# Reading an antibody interface on ImpC

The surface this antibody Fv covers on ImpC, a protein from Enterobacterales, combines a helix bearing acidic and hydrophobic side chains with nearby strands and loops. All structures and outcomes here are computed, not measured: each effect comes from comparing predicted interfaces.

Target sequence (possibly one domain): MLRINVCFDASKKVPAKIQQALRAEIEKEILSNYERGVVSVGKGSSAEVSISGVDDDEKKVIMQKLEDIWQSDSWLP

Starting Fv: VH: QVQLQESGPGLVKPSQTLSLTCSFSGFSLSTPGTTLGWIRQPSGKGLEWLAHITSLDRENYNPSLKSRLTISKDTSKNQVSLKITSVTAADTAVYFCAHWYILDIGTVYWGQGTLVTVSS VL: DIQMTQSTSSLSASVGDRVTITCRASQSNPYKFNWYQQKPGKAVKLLIYYANNLASGVPSRFSGSGSGTDYTLTISSLQQEDFATYFCQQEGGYPYTFGQGTKLEIK

Predicted starting complex, target first:
């Protein structure tokens, strides 16, 4: 089962609306290709992304798609 | 604490290759979502984005300069380099490196800049 | 390429003034529209991201507005430390592009 966790630094002011929009875009563009997967987008002690439940080659593919989403402005509210 | 420091040759002759290095600390260019880029500013002029490289080795170049630019990274040395071939007087500028992390929205770190003069 | 035009290259103002700096994009919808401050001898500083969001550590007297092609940076009450050059920037499409800058000078 694919798991994508995206964590913004809690010390930064990241509007909840941006977090919700990013989660929705990841669901639409990435999770839609998997029978089972979860994504969480939130805040934590440090900014990080983690991908689990797939092999290293698939992690690289997913991370490239995440970078594509971040470089796009189509998902921003 | 994030720090960025540009280094370059100071003076380069026309037609030669300009080589620049950004040495950094306080982050790793192996961390997914991490980017380092180069921006230049000719004297009395605006800023021009040149290129950036990501933790996954994705390279993006300013199309107007792409044929002359090469960006590369050395993660073991915490360095990113930029080469500009066939320089002319138009390449005289202050060169900045900058770092951003996609999850740290609203924060971009810049180096102090290094002046490169192209002159005979 | 999306061209960013700051029609005013320099602007004179006094401490306490309300100052507005404008920027026009050649194409609409650059969501990733930012404002930067540049002072001699200091690192370039991000002020405003995504048109109207205040960056961390930036005083509340700074604000951004606009959409489509027309954007403004406003300083509600100019302070001595605000003398600088201000650049708009878009990163909604490659190449990322900057305005020519507006130098803010003391009267």
């Amino acid at each position: 089962m694919l798991r994508i966790n995206v964590c913004f630094d809690a010390s930064k002011k990241v509007p909840a609306k941006i977090q919700q929009a990013l989660r929705a875009e990841i669901e639409k563009e990435i999770l839609s290709n998997y029978e089972r997967g979860v994504v969480s987008v939130g805040k934590g002690s440090s900014a990080e992304v983690s991908i689990s439940g797939v092999d290293d080659d698939e992690k690289k593919v997913i991370m490239q798609k995440l970078e594509d989403i971040w470089q796009s402005d189509s998902w921003l509210p | 604490q994030v720090q960025l420091q540009e280094s370059g040759p100071g003076l380069v002759k026309p037609s030669q290759t300009l080589s620049l290095t950004c040495s950094f600390s306080g982050f790793s260019l192996s961390t997914p979502g991490t980017t380092l880029g180069w921006i230049r500013q000719p004297s009395g002029k605006g800023l021009e984005w040149l290129a950036h490289i990501t933790s996954l080795d994705r390279e993006n170049y300013n199309p107007s300069l792409k044929s002359r630019l090469t960006i590369s990274k050395d993660t073991s040395k915490n360095q990113v380099s930029l080469k500009i071939t066939s320089v002319t007087a138009a390449d005289t500028a202050v060169y900045f490196c900058a770092h951003w992390y996609i999850l740290d929205i609203g924060t971009v770190y810049w180096g102090q800049g290094t002046l490169v003069t192209v002159s005979s | 390429d999306i061209q960013m035009t700051q029609s005013t290259s320099s602007l004179s103002a006094s401490v306490g003034d309300r100052v507005t700096i404008t920027c026009r994009a050649s194409q609409s919808n650059p969501y990733k529209f930012n404002w930067y401050q540049q002072k001699p001898g200091k690192a370039v500083k991000l002020l405003i991201y995504y048109a109207n969001n205040l960056a961390s550590g930036v005083p509340s007297r700074f604000s951004g507005s606009g959409s489509g092609t027309d954007y403004t940076l406003t300083i509600s009450s100019l302070q001595q430390e605000d003398f600088a050059t201000y650049f708009c920037q878009q990163e909604g499409g490659y190449p990322y592009t900057f305005g020519q800058g507006t130098k803010l000078e003391i009267k």

H: and L: mark the binder's heavy and light chains, and unprefixed residues belong to ImpC. Numbering is sequential along each chain. Each mutant is made from, and compared with, the best design so far, called the baseline.

## 1. H:R58Y

Problem: H:Arg58 in CDR-H2 rests against Gln64 and forms a salt bridge with Asp68. Before we order H:R58Y, is it predicted to hurt binding?

Solution: Yes, predicted binding suffers, and the baseline stays. The mutant cannot be placed reliably, but losing the positive charge beside an acidic helix is a likely cause.

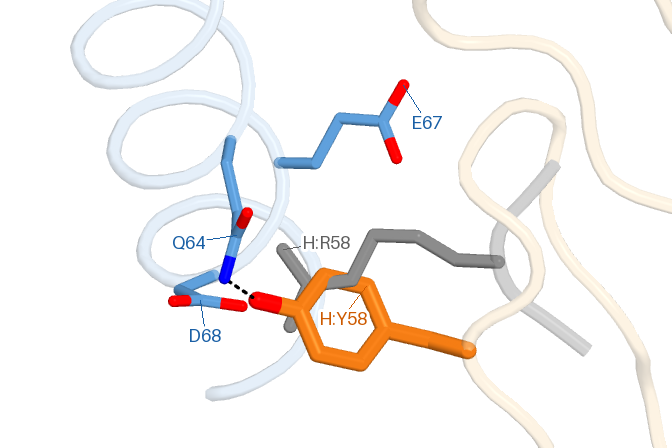
H:R58Y near Gln64, Glu67 and Asp68, with the old side chain gray, the new one orange and target residues blue. These views use one predicted model apiece and draw its polar contacts as dashes; only those that persist from model to model count as bonds in the text.

## 2. L:K32L

Problem: L:Lys32 in CDR-L1 hydrogen-bonds to the backbone of Trp70 and Ser72 and contacts Asp73 and Leu76. Does L:K32L outperform the baseline in modelled binding?

Solution: No, it does far worse and is dropped. No dependable pose emerges. Leucine's side chain cannot donate hydrogen bonds, which probably matters here.

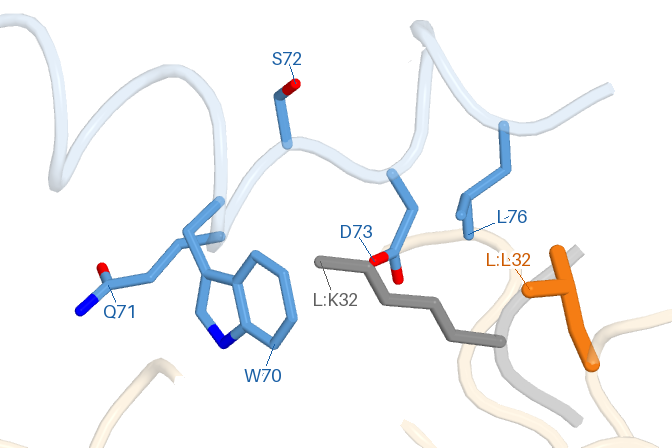
L:K32L beside Trp70, Gln71, Ser72, Asp73 and Leu76.

## 3. L:G92Y

Problem: L:Gly92 in CDR-L3 only grazes Asp73. Should we worry about binding with L:G92Y?

Solution: No, predicted binding is about the same, and the baseline stays. Tyrosine lies against Asp73, but a ring against this charged loop residue seems to add little.

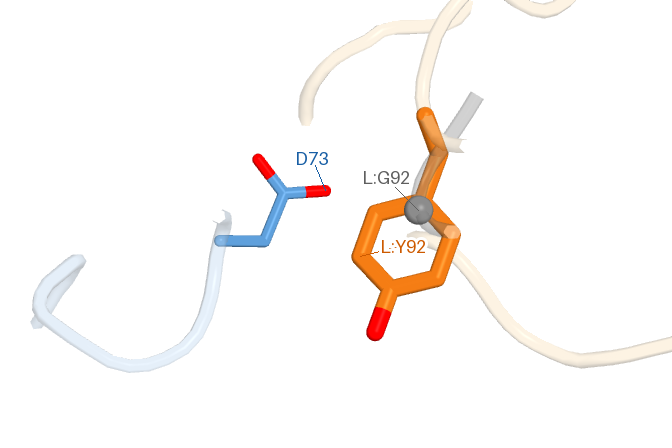
L:G92Y beside Asp73.

## 4. H:T54N

Problem: H:Thr54 in CDR-H2 sits against Glu67. What affinity change is expected for H:T54N?

Solution: None to speak of, so threonine stays. Asparagine hydrogen-bonds to Glu67, suggesting that either small polar side chain suits this spot.

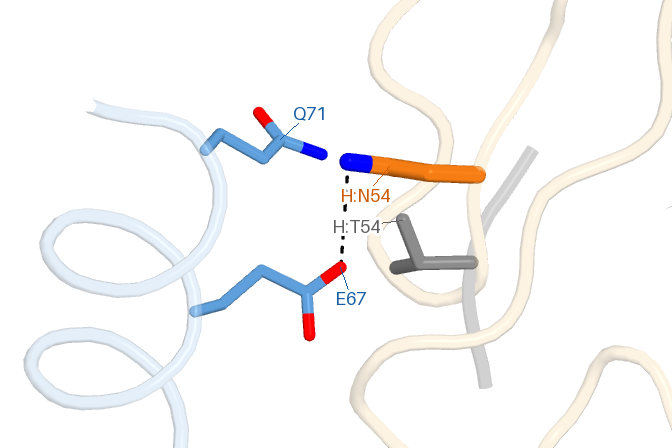
H:T54N near Glu67 and Gln71.

## 5. L:Y50V

Problem: L:Tyr50 in CDR-L2 contacts Ile18 and Leu76. Does L:Y50V make the modelled binder less sticky?

Solution: No, it is predicted to be about equally sticky, and the baseline stays. Valine keeps only Leu76. Elsewhere, H:Ile105 loses Phe8, H:Thr107 loses Lys12 and L:Tyr31 loses Leu76. A smaller hydrophobic group may suffice, though the contacts do not explain why these losses cost so little.

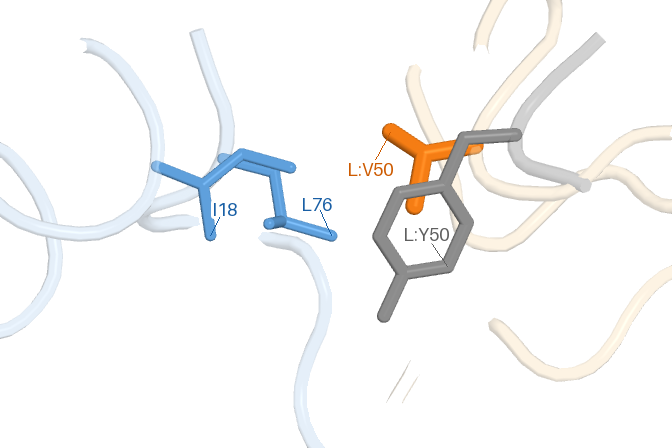
L:Y50V with Ile18 and Leu76.

## 6. L:K32N

Problem: L:Lys32 bonds to the Trp70 and Ser72 backbone at the helix end, beside Asp73 and Leu76. Before L:K32N goes on order, is it expected to hurt binding?

Solution: Yes, predicted binding suffers greatly, so lysine stays. The pose is uncertain. Since polar asparagine and nonpolar leucine both fare badly, the site probably needs lysine's reach and positive charge.

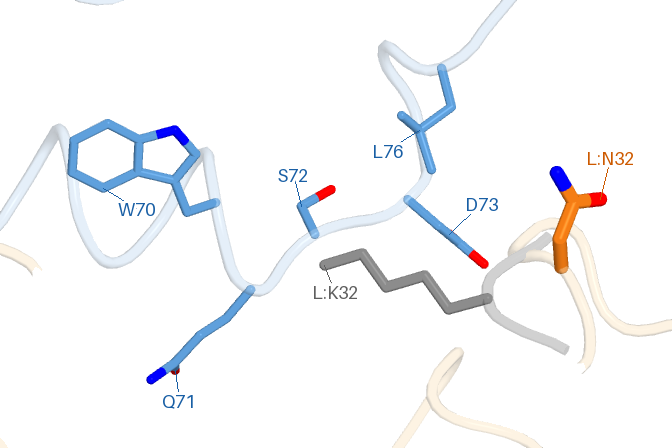
L:K32N laid onto the earlier design's pose, near Trp70, Ser72, Asp73 and Leu76.

## 7. H:I102Y

Problem: H:Ile102 in CDR-H3 leans on Trp70. Is H:I102Y predicted to bind better than the baseline?

Solution: No, they perform alike, and isoleucine stays. Tyrosine contacts Glu67 and Trp70, and its backbone hydrogen-bonds to Trp70. These gains may be offset as H:Asp104 nears the like-charged Asp9 and H:Leu103 loses Ala47.

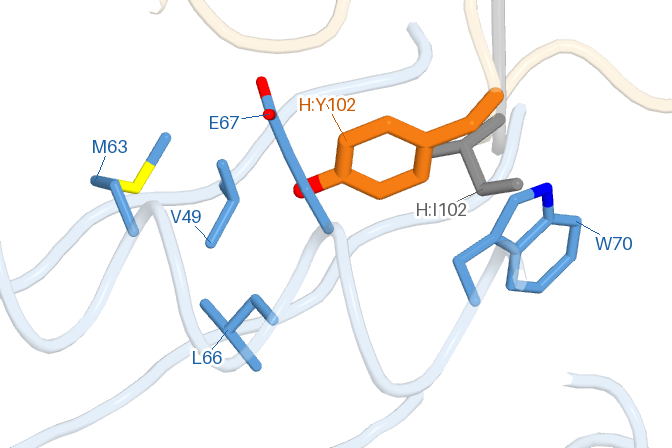
H:I102Y among Val49, Met63, Leu66, Glu67 and Trp70.

## 8. H:Y101D

Problem: H:Tyr101 in CDR-H3 brushes Ala47, Glu48 and Val49. Is H:Y101D cause for concern?

Solution: No, it seems to leave predicted binding alone, and the baseline stays. Aspartate makes no lasting contact, and the links from H:Thr107 to Lys12, L:Tyr31 to Leu76 and L:Tyr49 to Lys13 disappear. They apparently contribute little in this baseline.

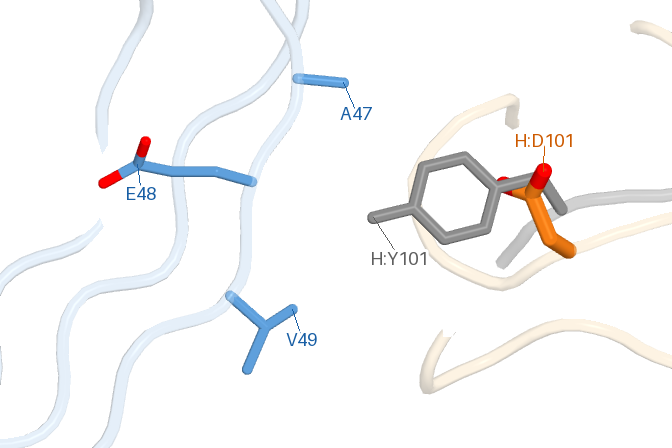
H:Y101D near Ala47, Glu48 and Val49.

## 9. H:R58N

Problem: H:Arg58 touches Gln64 and pairs with Asp68. How is affinity expected to change with H:R58N?

Solution: It decreases, so arginine stays. No trustworthy pose is available. Asparagine, like tyrosine, can hydrogen-bond but is neutral, again suggesting that the salt bridge matters.

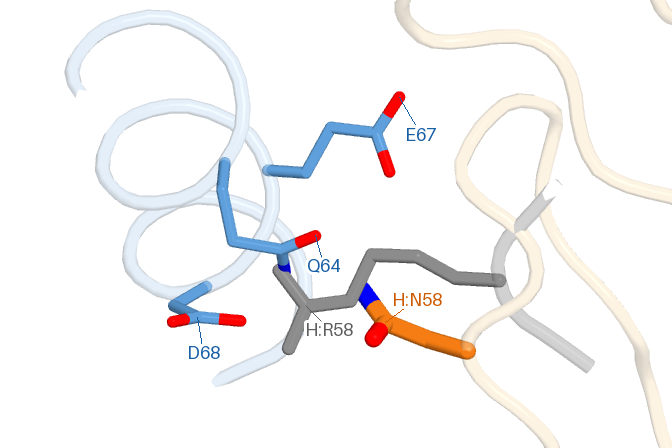
H:R58N beside Gln64, Glu67 and Asp68.

## 10. L:N29D

Problem: L:Asn29 in CDR-L1 scarcely reaches Asp73. With L:N29D, does the predicted grip on ImpC loosen?

Solution: No, it is much the same, and the baseline stays. Aspartate has no steady target contact, so its charge may be too distant to matter.

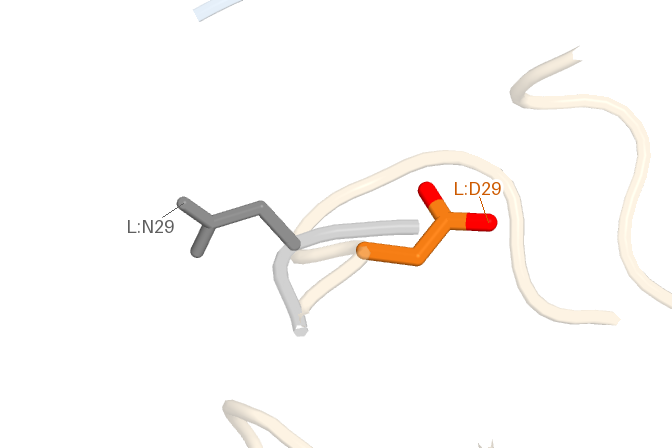
L:N29D, with the old binder laid onto the new pose and no target residue close enough to draw.

## 11. H:I105F

Problem: H:Ile105 in CDR-H3 rests on Phe8. Before ordering H:I105F, should we expect it to harm binding?

Solution: No, the prediction is essentially neutral, and isoleucine stays. Phenylalanine touches Phe8, Val14, Ile18 and Trp70, while H:Ile102 gains Glu67. The added contacts bring no clear benefit, for reasons they do not reveal.

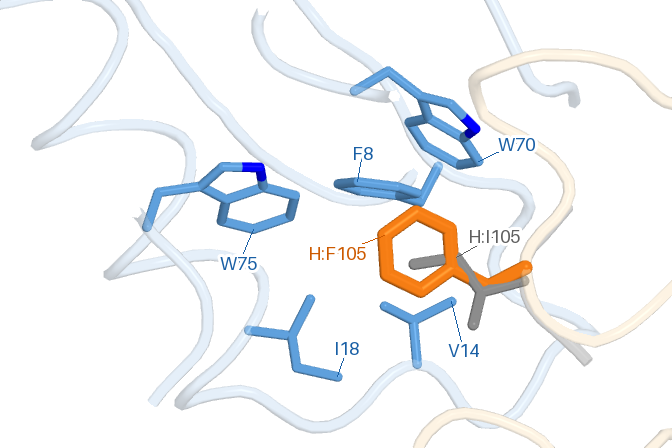
H:I105F among Phe8, Val14, Ile18, Trp70 and Trp75.

## 12. H:P32F

Problem: H:Pro32 in CDR-H1 contacts Met63. Does H:P32F outperform the baseline in predicted binding?

Solution: Yes, by a large margin, and it becomes the baseline. Phenylalanine keeps Met63 and reaches Val49 and Leu66. Covering this hydrophobic patch between strand and helix probably outweighs two lost hydrogen bonds, from H:Thr107 to Lys12 and from L:Tyr49 to the Lys13 backbone.

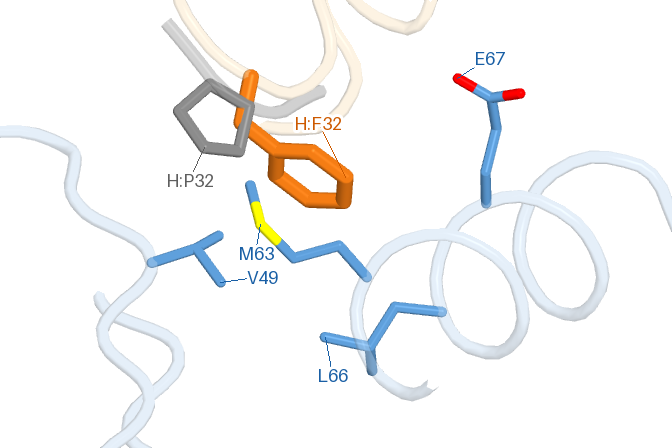
H:P32F with Val49, Met63, Leu66 and Glu67.

## 13. H:F32M

Problem: H:Phe32 now spans Val49, Met63 and Leu66. Should we worry about binding with H:F32M?

Solution: Yes, binding is predicted to worsen, so phenylalanine stays. Methionine, like proline, touches only Met63, suggesting that the patch needs a broad ring. Other contacts reshuffle: L:Tyr49 regains its Lys13 bond, for example, while L:Tyr50 loses Leu76.

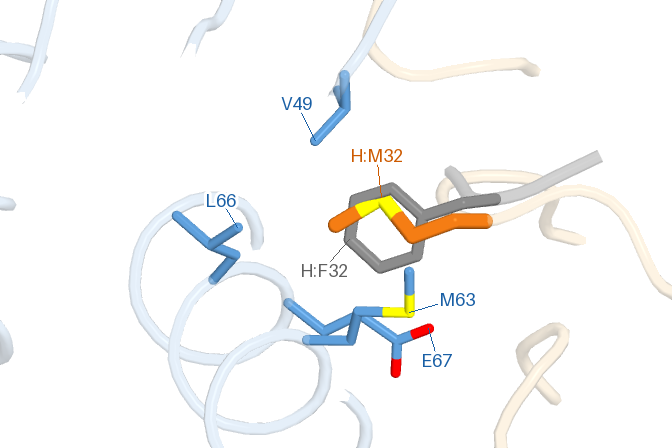
H:F32M with Val49, Met63, Leu66 and Glu67.

## 14. H:Y101I

Problem: In this baseline, H:Tyr101 sits against Ala47. What affinity change is expected for H:Y101I?

Solution: A decrease, so tyrosine stays. Isoleucine finds no steady contact and the pose shifts. Some new packing forms on Glu67 and Val6, but H:Arg58 loses a salt bridge with Glu67, H:Ile102 its backbone hydrogen bond to Trp70, and H:Leu103 its contact with Ala47. Tyrosine may brace this particular pose, since aspartate was tolerated in the earlier baseline.

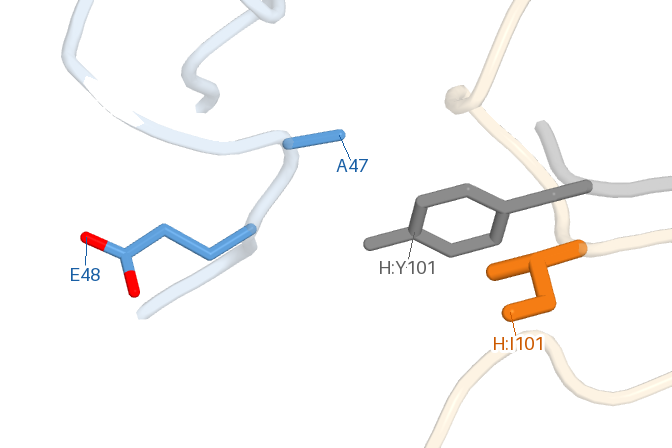
H:Y101I near Ala47 and Glu48.

## 15. L:Y49E

Problem: The framework residue L:Tyr49 now only skims Lys13, Pro15 and Ile18. Does L:Y49E make the modelled binder less sticky?

Solution: Yes, it is predicted to be far less sticky, and the mutation is dropped. Glutamate holds no steady contact, and H:Ile105 loses Phe8, although H:Phe32, H:Leu103 and H:Thr107 gain contacts. These changes do not explain so large a drop. The ring may help support neighbouring CDR-H3.

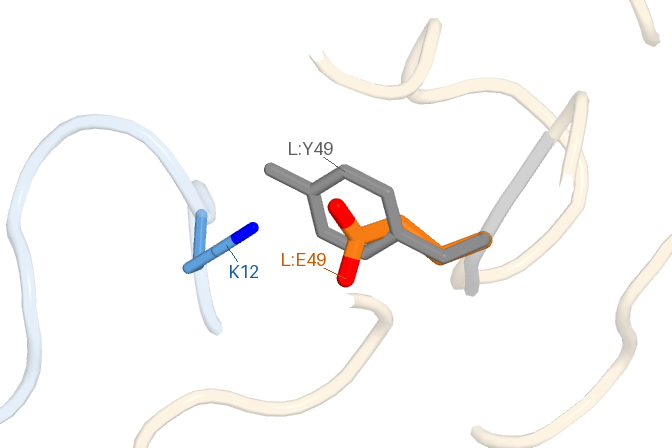
L:Y49E near Lys12, with the old binder laid onto the new pose.

## 16. L:P30I

Problem: L:Pro30 in CDR-L1 lies against Asp73. Before we order L:P30I, is it predicted to hurt binding?

Solution: No, it is predicted to help, and this mutant becomes the baseline. Isoleucine only grazes Asp73, so direct contact does not explain the gain. Removing proline may let the loop carrying L:Lys32 settle more favorably.

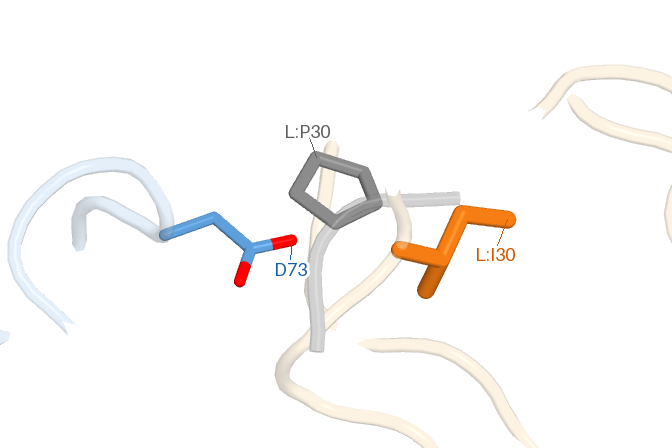
L:P30I beside Asp73.

## The resulting design

The best design is H:P32F + L:P30I. It is predicted to bind far better than the start, with moderate confidence in the modelled interface.

Final Fv: VH: QVQLQESGPGLVKPSQTLSLTCSFSGFSLSTFGTTLGWIRQPSGKGLEWLAHITSLDRENYNPSLKSRLTISKDTSKNQVSLKITSVTAADTAVYFCAHWYILDIGTVYWGQGTLVTVSS VL: DIQMTQSTSSLSASVGDRVTITCRASQSNIYKFNWYQQKPGKAVKLLIYYANNLASGVPSRFSGSGSGTDYTLTISSLQQEDFATYFCQQEGGYPYTFGQGTKLEIK

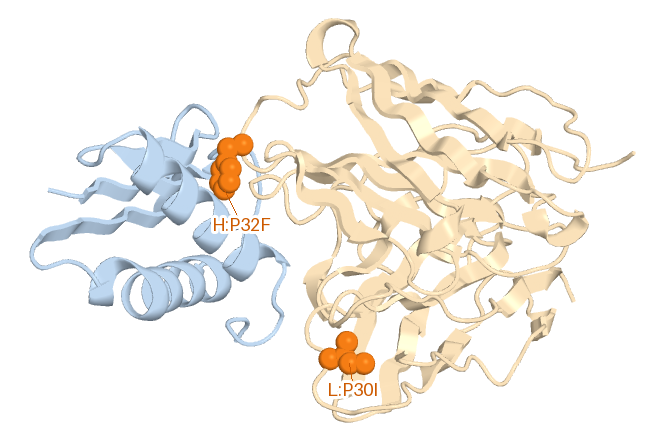
The final complex, with ImpC pale blue, the binder pale orange and the H:P32F + L:P30I side chains as orange spheres.

## What ImpC wants from a binder

The predictions favor an aromatic ring and two long, positive side chains. H:Phe32 covers Val49, Met63 and Leu66. H:Arg58 pairs with Glu67 and Asp68, while L:Lys32 bonds to the Trp70 and Ser72 backbone.

Around them, hydrophobic H:Ile102, H:Leu103 and H:Ile105 together cover Phe8 and Trp70, H:Asp104 pairs with Lys12, and H:Leu56 lies along the helix. The predictions also favor L:Ile30 over proline, and keeping L:Tyr49 and, once H:Phe32 is present, H:Tyr101.

They argue against neutral replacements for H:Arg58 or L:Lys32, giving up the H:Phe32 ring, and putting glutamate in place of L:Tyr49. Avoid judging a mutation by contacts alone: extra contacts often leave predicted binding unchanged, and a residue that hardly meets the target can still matter greatly.